How can a small helical protein grip a surface that mixes greasy side chains with charges and exposed backbone? Covering nonpolar groups releases water, but any polar group buried along with them needs a new partner. The target here, a VOC domain-containing protein from Acidobacteriota, offers such a mixture on a set of strands flanked by proline-rich loops.

Target sequence: MADFLVPTHGTICWHELASRDLEAAKAFYKEMFGWELAKSNVSPVAYDEIHIGGRAVGGMMAIDESWGPEPPPSNWTAYIAVENADETAEAIKANGGTVNHGPFDAPGVGRIVLCSDPCGAHFALIQFAAG

Starting minibinder: SKTLQEYLEELAELMGLSPGQTIALNLIMGYQAERDDEKAEEAAREAVEEYKKTKDPEAVGEVLRRYAQ

A model of the two together, with the target as the first chain:
């Protein structure tokens, strides 16, 4: 993700797994596909980067009690790069989609919106920081 | 909101979170804020204070879980 040009509007640029049992999920994907998983050891939020062929392509994160009493089921979310997260979120709502969370800023990364399409599939928008 | 976002920014900076961890923290706290914005802000404020006091990521996690109830 770092060291590349900002992806073109509409590009699927990142993939995130949120899992109700992160350790079991890590074991499964490693066994099935040989993914390299890079863990950070300074976070209260468990997060592993997925590396394939030496490239970071996504991440895995835990769903636990910090998500609240009714957390979502385990899921994958595709992140779609956009030029303007706020404008795209409004367009999504106008075209039958739903904005479930955000827009909100992830400092140093960009502005993110969690969305659903009109048929209930979840995806995310990311507007990379201009700098 | 400006206050929740400011606390999350401070927490991520203090703990040296990676970009992925920063996104994960914001997703979790955004989810909490949709249920109760004031409570989510309080959680983030207490998480910052807990890390300053203990320098213990586990203790920060306990704060976030407690407020999620």

Every structure and outcome below comes from a prediction model, and no binding was measured. Each step mutates the binder and is compared with the baseline, the best design so far.

## Step 1

Problem: In helix 2, binder Q21, L25 and E34 touch target S40, V45 and H101, respectively. What does Q21M/L25M/E34W do?

Solution: It is predicted to bind more weakly, and the baseline stands. The model cannot place this binder reliably, so contacts offer no explanation.

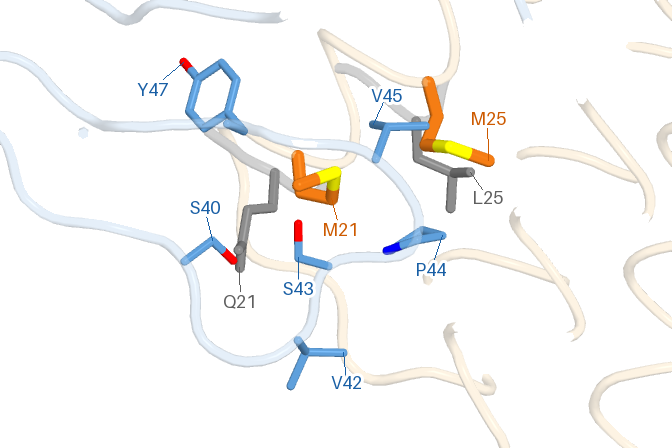
Q21M and L25M near target S40 and V42 to V45, with old side chains gray, new ones orange and target residues blue. Each close-up shows one of several predicted models, with close polar atoms joined by dashes; a bond that most other predictions lack is treated as absent in the text.

## Step 2

Problem: Binder I23 rests against target V109 and I112, and binder R65 against target E65 and S66. How does I23F/R65Q fare?

Solution: It is predicted to bind worse and is dropped. F23 meets target E16, Y79 and I112, while Q65 keeps the old neighbors. The ring may crowd an acidic group, or removing a positive charge near target E65 may hurt.

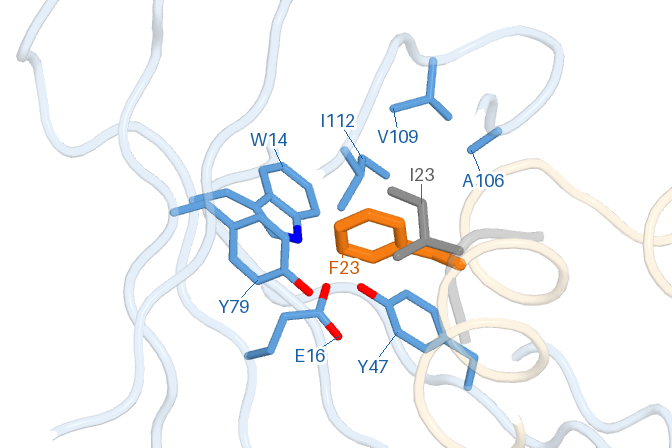
I23F with target E16, Y79, V109 and I112.

## Step 3

Problem: Binder M15 touches target P44, binder N26 touches target F104, and binder D37 has no lasting partner. What follows from M15L/N26F/D37P?

Solution: Predicted binding is about unchanged, so the baseline stays. L15 retains target P44 and F26 adds target P107, but binder V60 loses P44. Gain and loss may cancel.

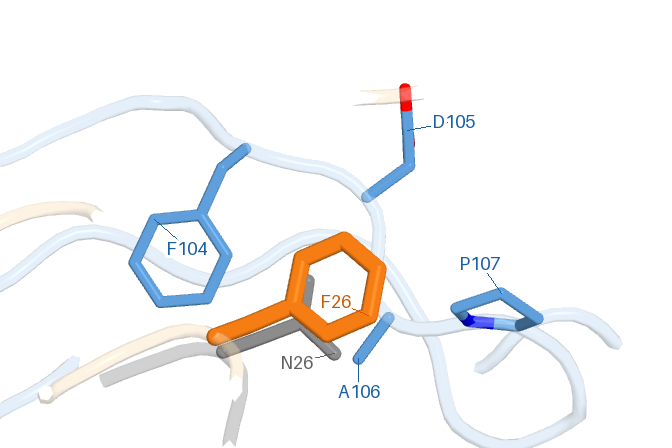
N26F beside target F104 to P107.

## Step 4

Problem: Binder Y31 lies against target W67, P72 and H101 and hydrogen-bonds to the target E70 backbone. What does Y31W do?

Solution: It is predicted to bind more tightly and becomes the baseline. W31 keeps the bond and sits among target W67, P71 and P72, where its broader ring probably covers the prolines well. Binder N26 gains a hydrogen bond to target H101, although binder E9 now approaches the like-charged target D105.

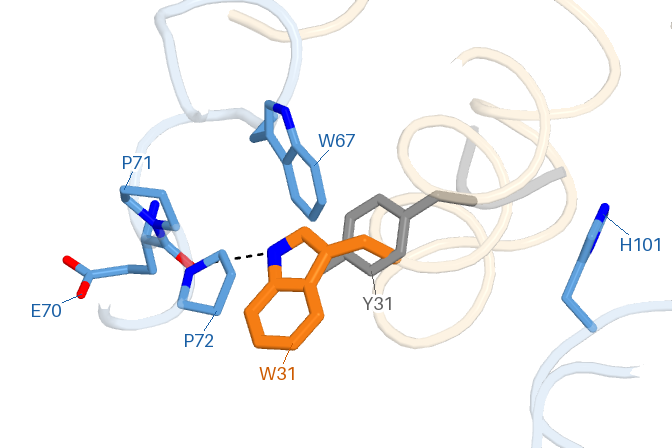
Y31W with target W67, E70, P71, P72 and H101.

## Step 5

Problem: Binder I23 touches target I112, binder I28 nestles among target V45, M61, S66 and W67, and binder R65 meets target S66. How does I23G/I28F/R65M compare?

Solution: It is predicted to bind far more weakly and is discarded. No trustworthy complex emerges. Glycine removes nonpolar surface and can loosen a helix, and phenylalanine may overfill its space, but neither cause is isolated.

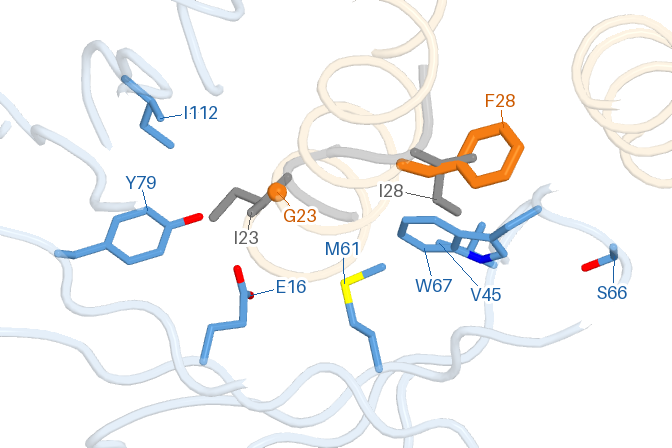
I28F and I23G with target V45, M61, W67 and I112.

## Step 6

Problem: Binder N26 hydrogen-bonds to target H101 and touches F104, while binder L27 contacts target M61 and L114. What comes of N26H/L27K?

Solution: The pair is predicted to improve binding and is carried forward. H26 preserves the asparagine's contacts. K27 still lies along target M61 and L114, and adds a salt bridge to target E16 and a hydrogen bond to T77. Lysine's greasy stem and charged tip plausibly suit this mixed patch, though either mutation could supply the gain.

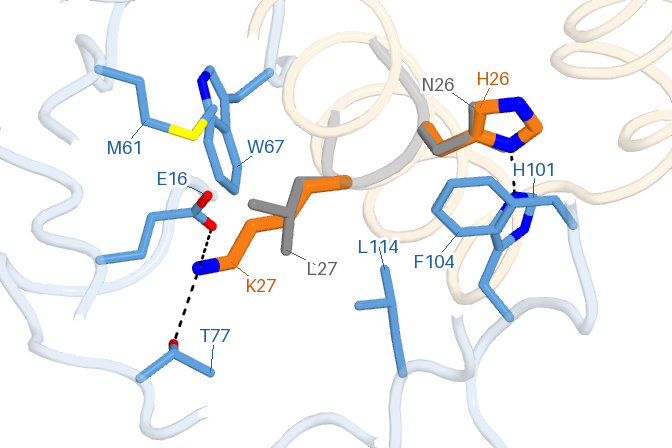
L27K and N26H with target E16, M61, T77, H101, F104 and L114.

## Step 7

Problem: Binder E34 now touches target N100. Does E34D matter?

Solution: The score is essentially level, and E34 stays. The shorter aspartate only grazes target N100, suggesting that glutamate's contact contributes little.

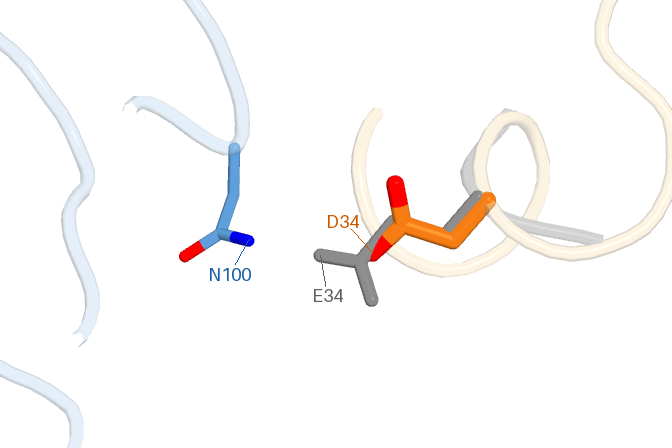
E34D beside target N100.

## Step 8

Problem: Binder W31 contacts target W67, P71 and P72 and bonds to the E70 backbone. What is the effect of W31N?

Solution: It is predicted to impair binding, so W31 remains. N31 touches target W67 and hydrogen-bonds to its backbone, but loses both prolines and the E70 bond. A small amide apparently cannot replace an aromatic face here.

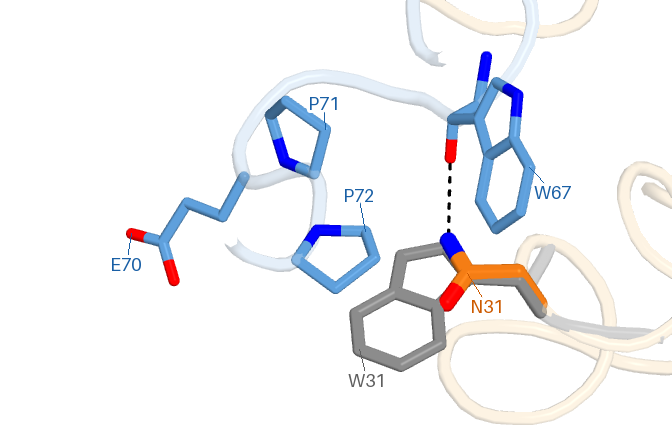
W31N with target W67, E70, P71 and P72.

## Step 9

Problem: Binder E9 touches target F104 and bonds to the D105 backbone, close to that residue's negative charge. Binder E34 touches target N100, and binder L64 grazes target P44. How does E9N/E34Q/L64I fare?

Solution: It is superior by the score and becomes the baseline. N9 keeps the backbone bond without the repulsion, Q34 bonds to the target N100 backbone, and I64 meets target S66. Binder R35 also gains a bond to the target W67 backbone. Replacing acids with amides may help, but the credit cannot be divided.

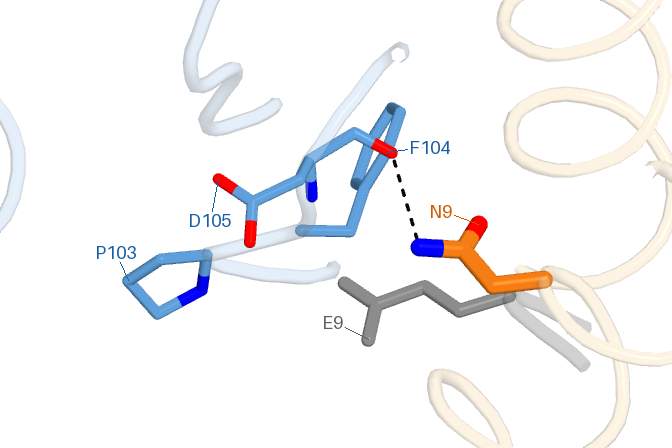
E9N beside target P103, F104 and D105.

## Step 10

Problem: Binder Q32 hydrogen-bonds to the target S66 backbone. What does Q32K do?

Solution: The mutant is predicted to bind worse and is set aside. K32 leans on target W67 without that bond, binder R35 loses its backbone bond, and binder A68 leaves target S66. Glutamine's amide probably fits this helical edge more closely.

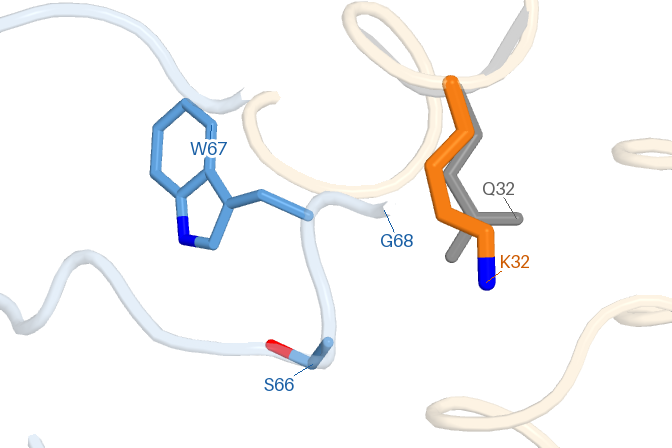
Q32K with target S66, W67 and G68.

## Step 11

Problem: Binder L4 touches target H101, binder Q34 bonds to the target N100 backbone, and binder P57 skims target S43 and P44. What follows from L4Q/Q34M/P57F?

Solution: It is inferior by the score and is not kept. F57 covers target V42 to P44, but Q4 nearly loses target H101 and M34 gives up the hydrogen bond. Those losses may outweigh the added surface.

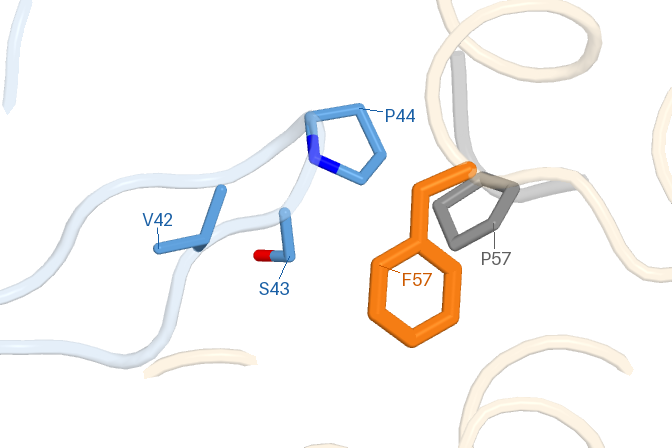
P57F beside target V42, S43 and P44.

## Step 12

Problem: Binder A24 touches target Y47 and M61, binder H26 engages target H101 and F104, and binder D37 has no regular contact. How does A24K/H26N/D37P compare?

Solution: Predicted binding hardly moves, and the baseline holds. K24 touches target V45 and M61 and bonds to the A46 backbone, N26 reproduces histidine's contacts, and P37 finds no partner. Either polar residue seems serviceable at 26.

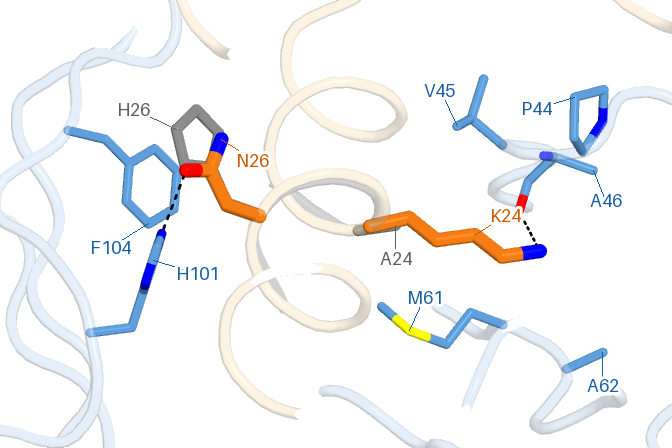
A24K and H26N with target V45, A46, M61, H101 and F104.

## Step 13

Problem: Binder G20 grazes target Y47, and binder W31 sits against target W67, P71 and P72. What does G20Y/W31Y do?

Solution: The score is about equal, so neither is adopted. Y20 reaches target W14, Y47 and E49, and Y31 keeps tryptophan's contacts, including its backbone bond. Y20 may offset a cost at 31, or tyrosine may suffice in this background.

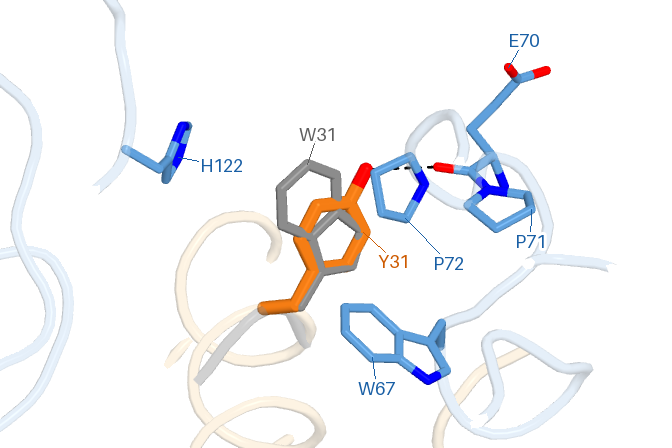
W31Y with target W67, E70, P71 and P72.

## Step 14

Problem: Binder T22 has no persistent target contact, and binder I64 touches target S66. What comes of T22N/I64A?

Solution: It is predicted to bind more weakly, leaving the baseline in place. N22 merely brushes target D105 to P107, A64 loses the target, and binder R35 loses its backbone bond. Shrinking residue 64 may remove support near target S66, though N22 could also be responsible.

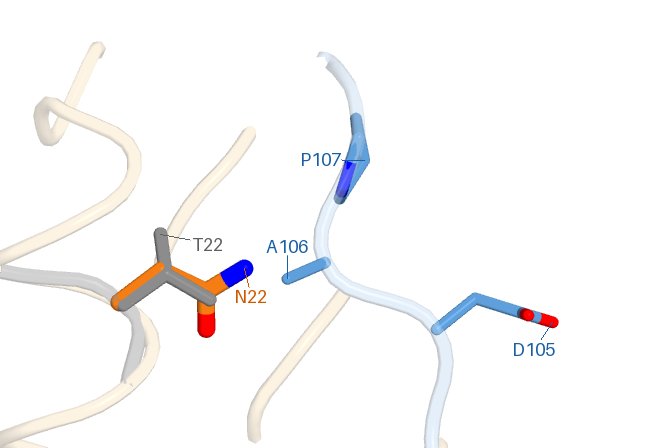
T22N near target D105, A106 and P107.

## Step 15

Problem: Binder L4 touches target H101, binder E58 lacks a steady partner, and binder Q69 grazes target E65. How does L4F/E58D/Q69G fare?

Solution: Predicted binding is much the same, and nothing is carried forward. F4 retains target H101, D58 hydrogen-bonds to target S43, and G69 makes no lasting contact. An exposed hydrogen bond may gain little over bonding to water.

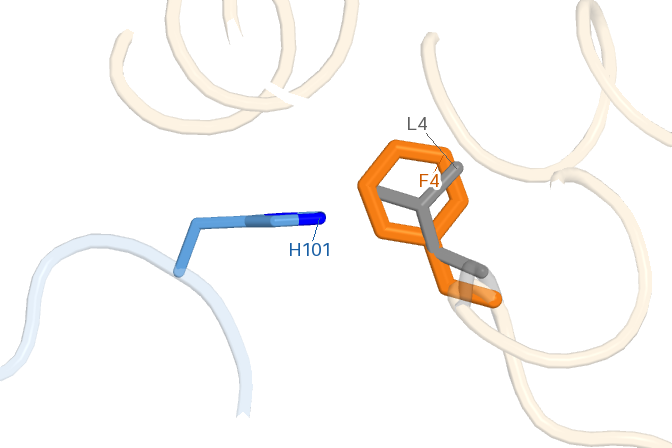
L4F beside target H101.

## Step 16

Problem: Binder K27 pairs with target E16, bonds to T77 and lies along M61 and L114. What is the effect of K27F?

Solution: The two designs score about alike, and K27 stays. F27 loses both polar interactions but contacts target M61, W67, T77 and L114. Extra nonpolar contact may compensate, so the salt bridge appears replaceable.

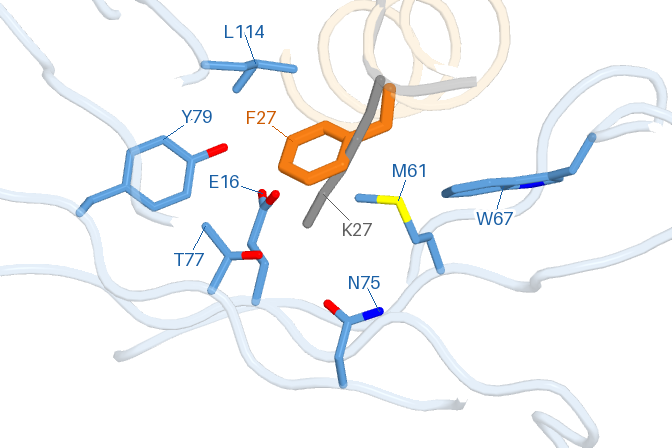
K27F with target E16, M61, W67, T77 and L114.

## Step 17

Problem: Binder N9 bonds to the target D105 backbone, and binder P57 skims target S43 and P44. What does N9K/P57L do?

Solution: Predicted binding shows no clear change, and the baseline is retained. K9 loses the bond and forms no salt bridge, while L57 settles against target S43 and P44. Either the effects cancel or both are small.

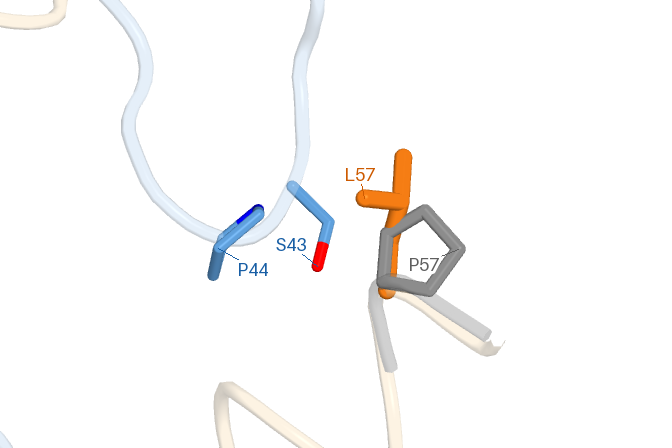
P57L beside target S43 and P44.

## Step 18

Problem: Binder P57 only lightly touches target S43 and P44. How does P57F fare alone?

Solution: It scores about level and is not adopted. F57 covers target V42 to P44, while binder R35 trades its bond to the target W67 backbone for contact with target P69. Neither the ring nor that lost bond seems decisive, which points toward L4Q or Q34M as the cost in step 11.

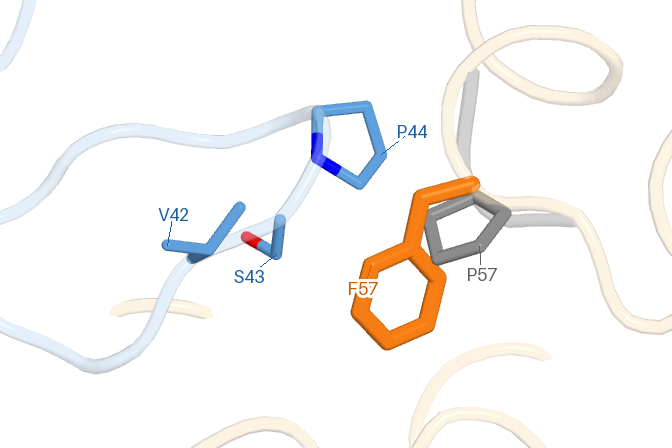
P57F with target V42, S43 and P44.

## What the target wants

The best design comes from step 9, carries E9N/N26H/L27K/Y31W/E34Q/L64I, and is predicted to bind far better than the start, with a confidently modelled interface.

Final sequence: SKTLQEYLNELAELMGLSPGQTIALHKIMGWQAQRDDEKAEEAAREAVEEYKKTKDPEAVGEVIRRYAQ

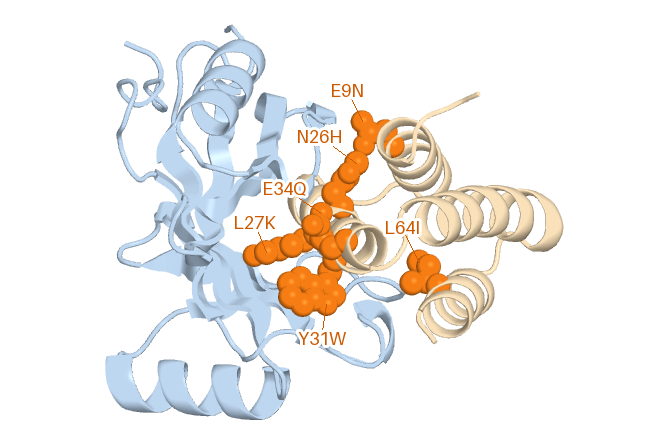
The final complex, with the target pale blue, the binder pale orange and side chains that differ from the start as orange spheres.

The predictions favor an interface carried by binder helix 2. Position 31 wants a large aromatic that covers target W67, P71 and P72 and bonds to the E70 backbone, with tryptophan best supported. Position 27 accepts either lysine, reaching target E16 and T77, or phenylalanine. Isoleucines at 23 and 28 cover the nonpolar patches around target I112 and M61; their replacements fare worse, though only tested in combinations.

Around this core, the favored binder has histidine or asparagine at 26 for target H101, and neutral amides at 9, 32 and 34 for the target backbone. Nonpolar residues at 4 and 64 contact target H101 and S66.

The predictions argue against asparagine at 31 and lysine at 32 and, less firmly, against an acid facing target D105 or alanine at 64. Extra bulk at binder position 57 brings more contact but no predicted gain.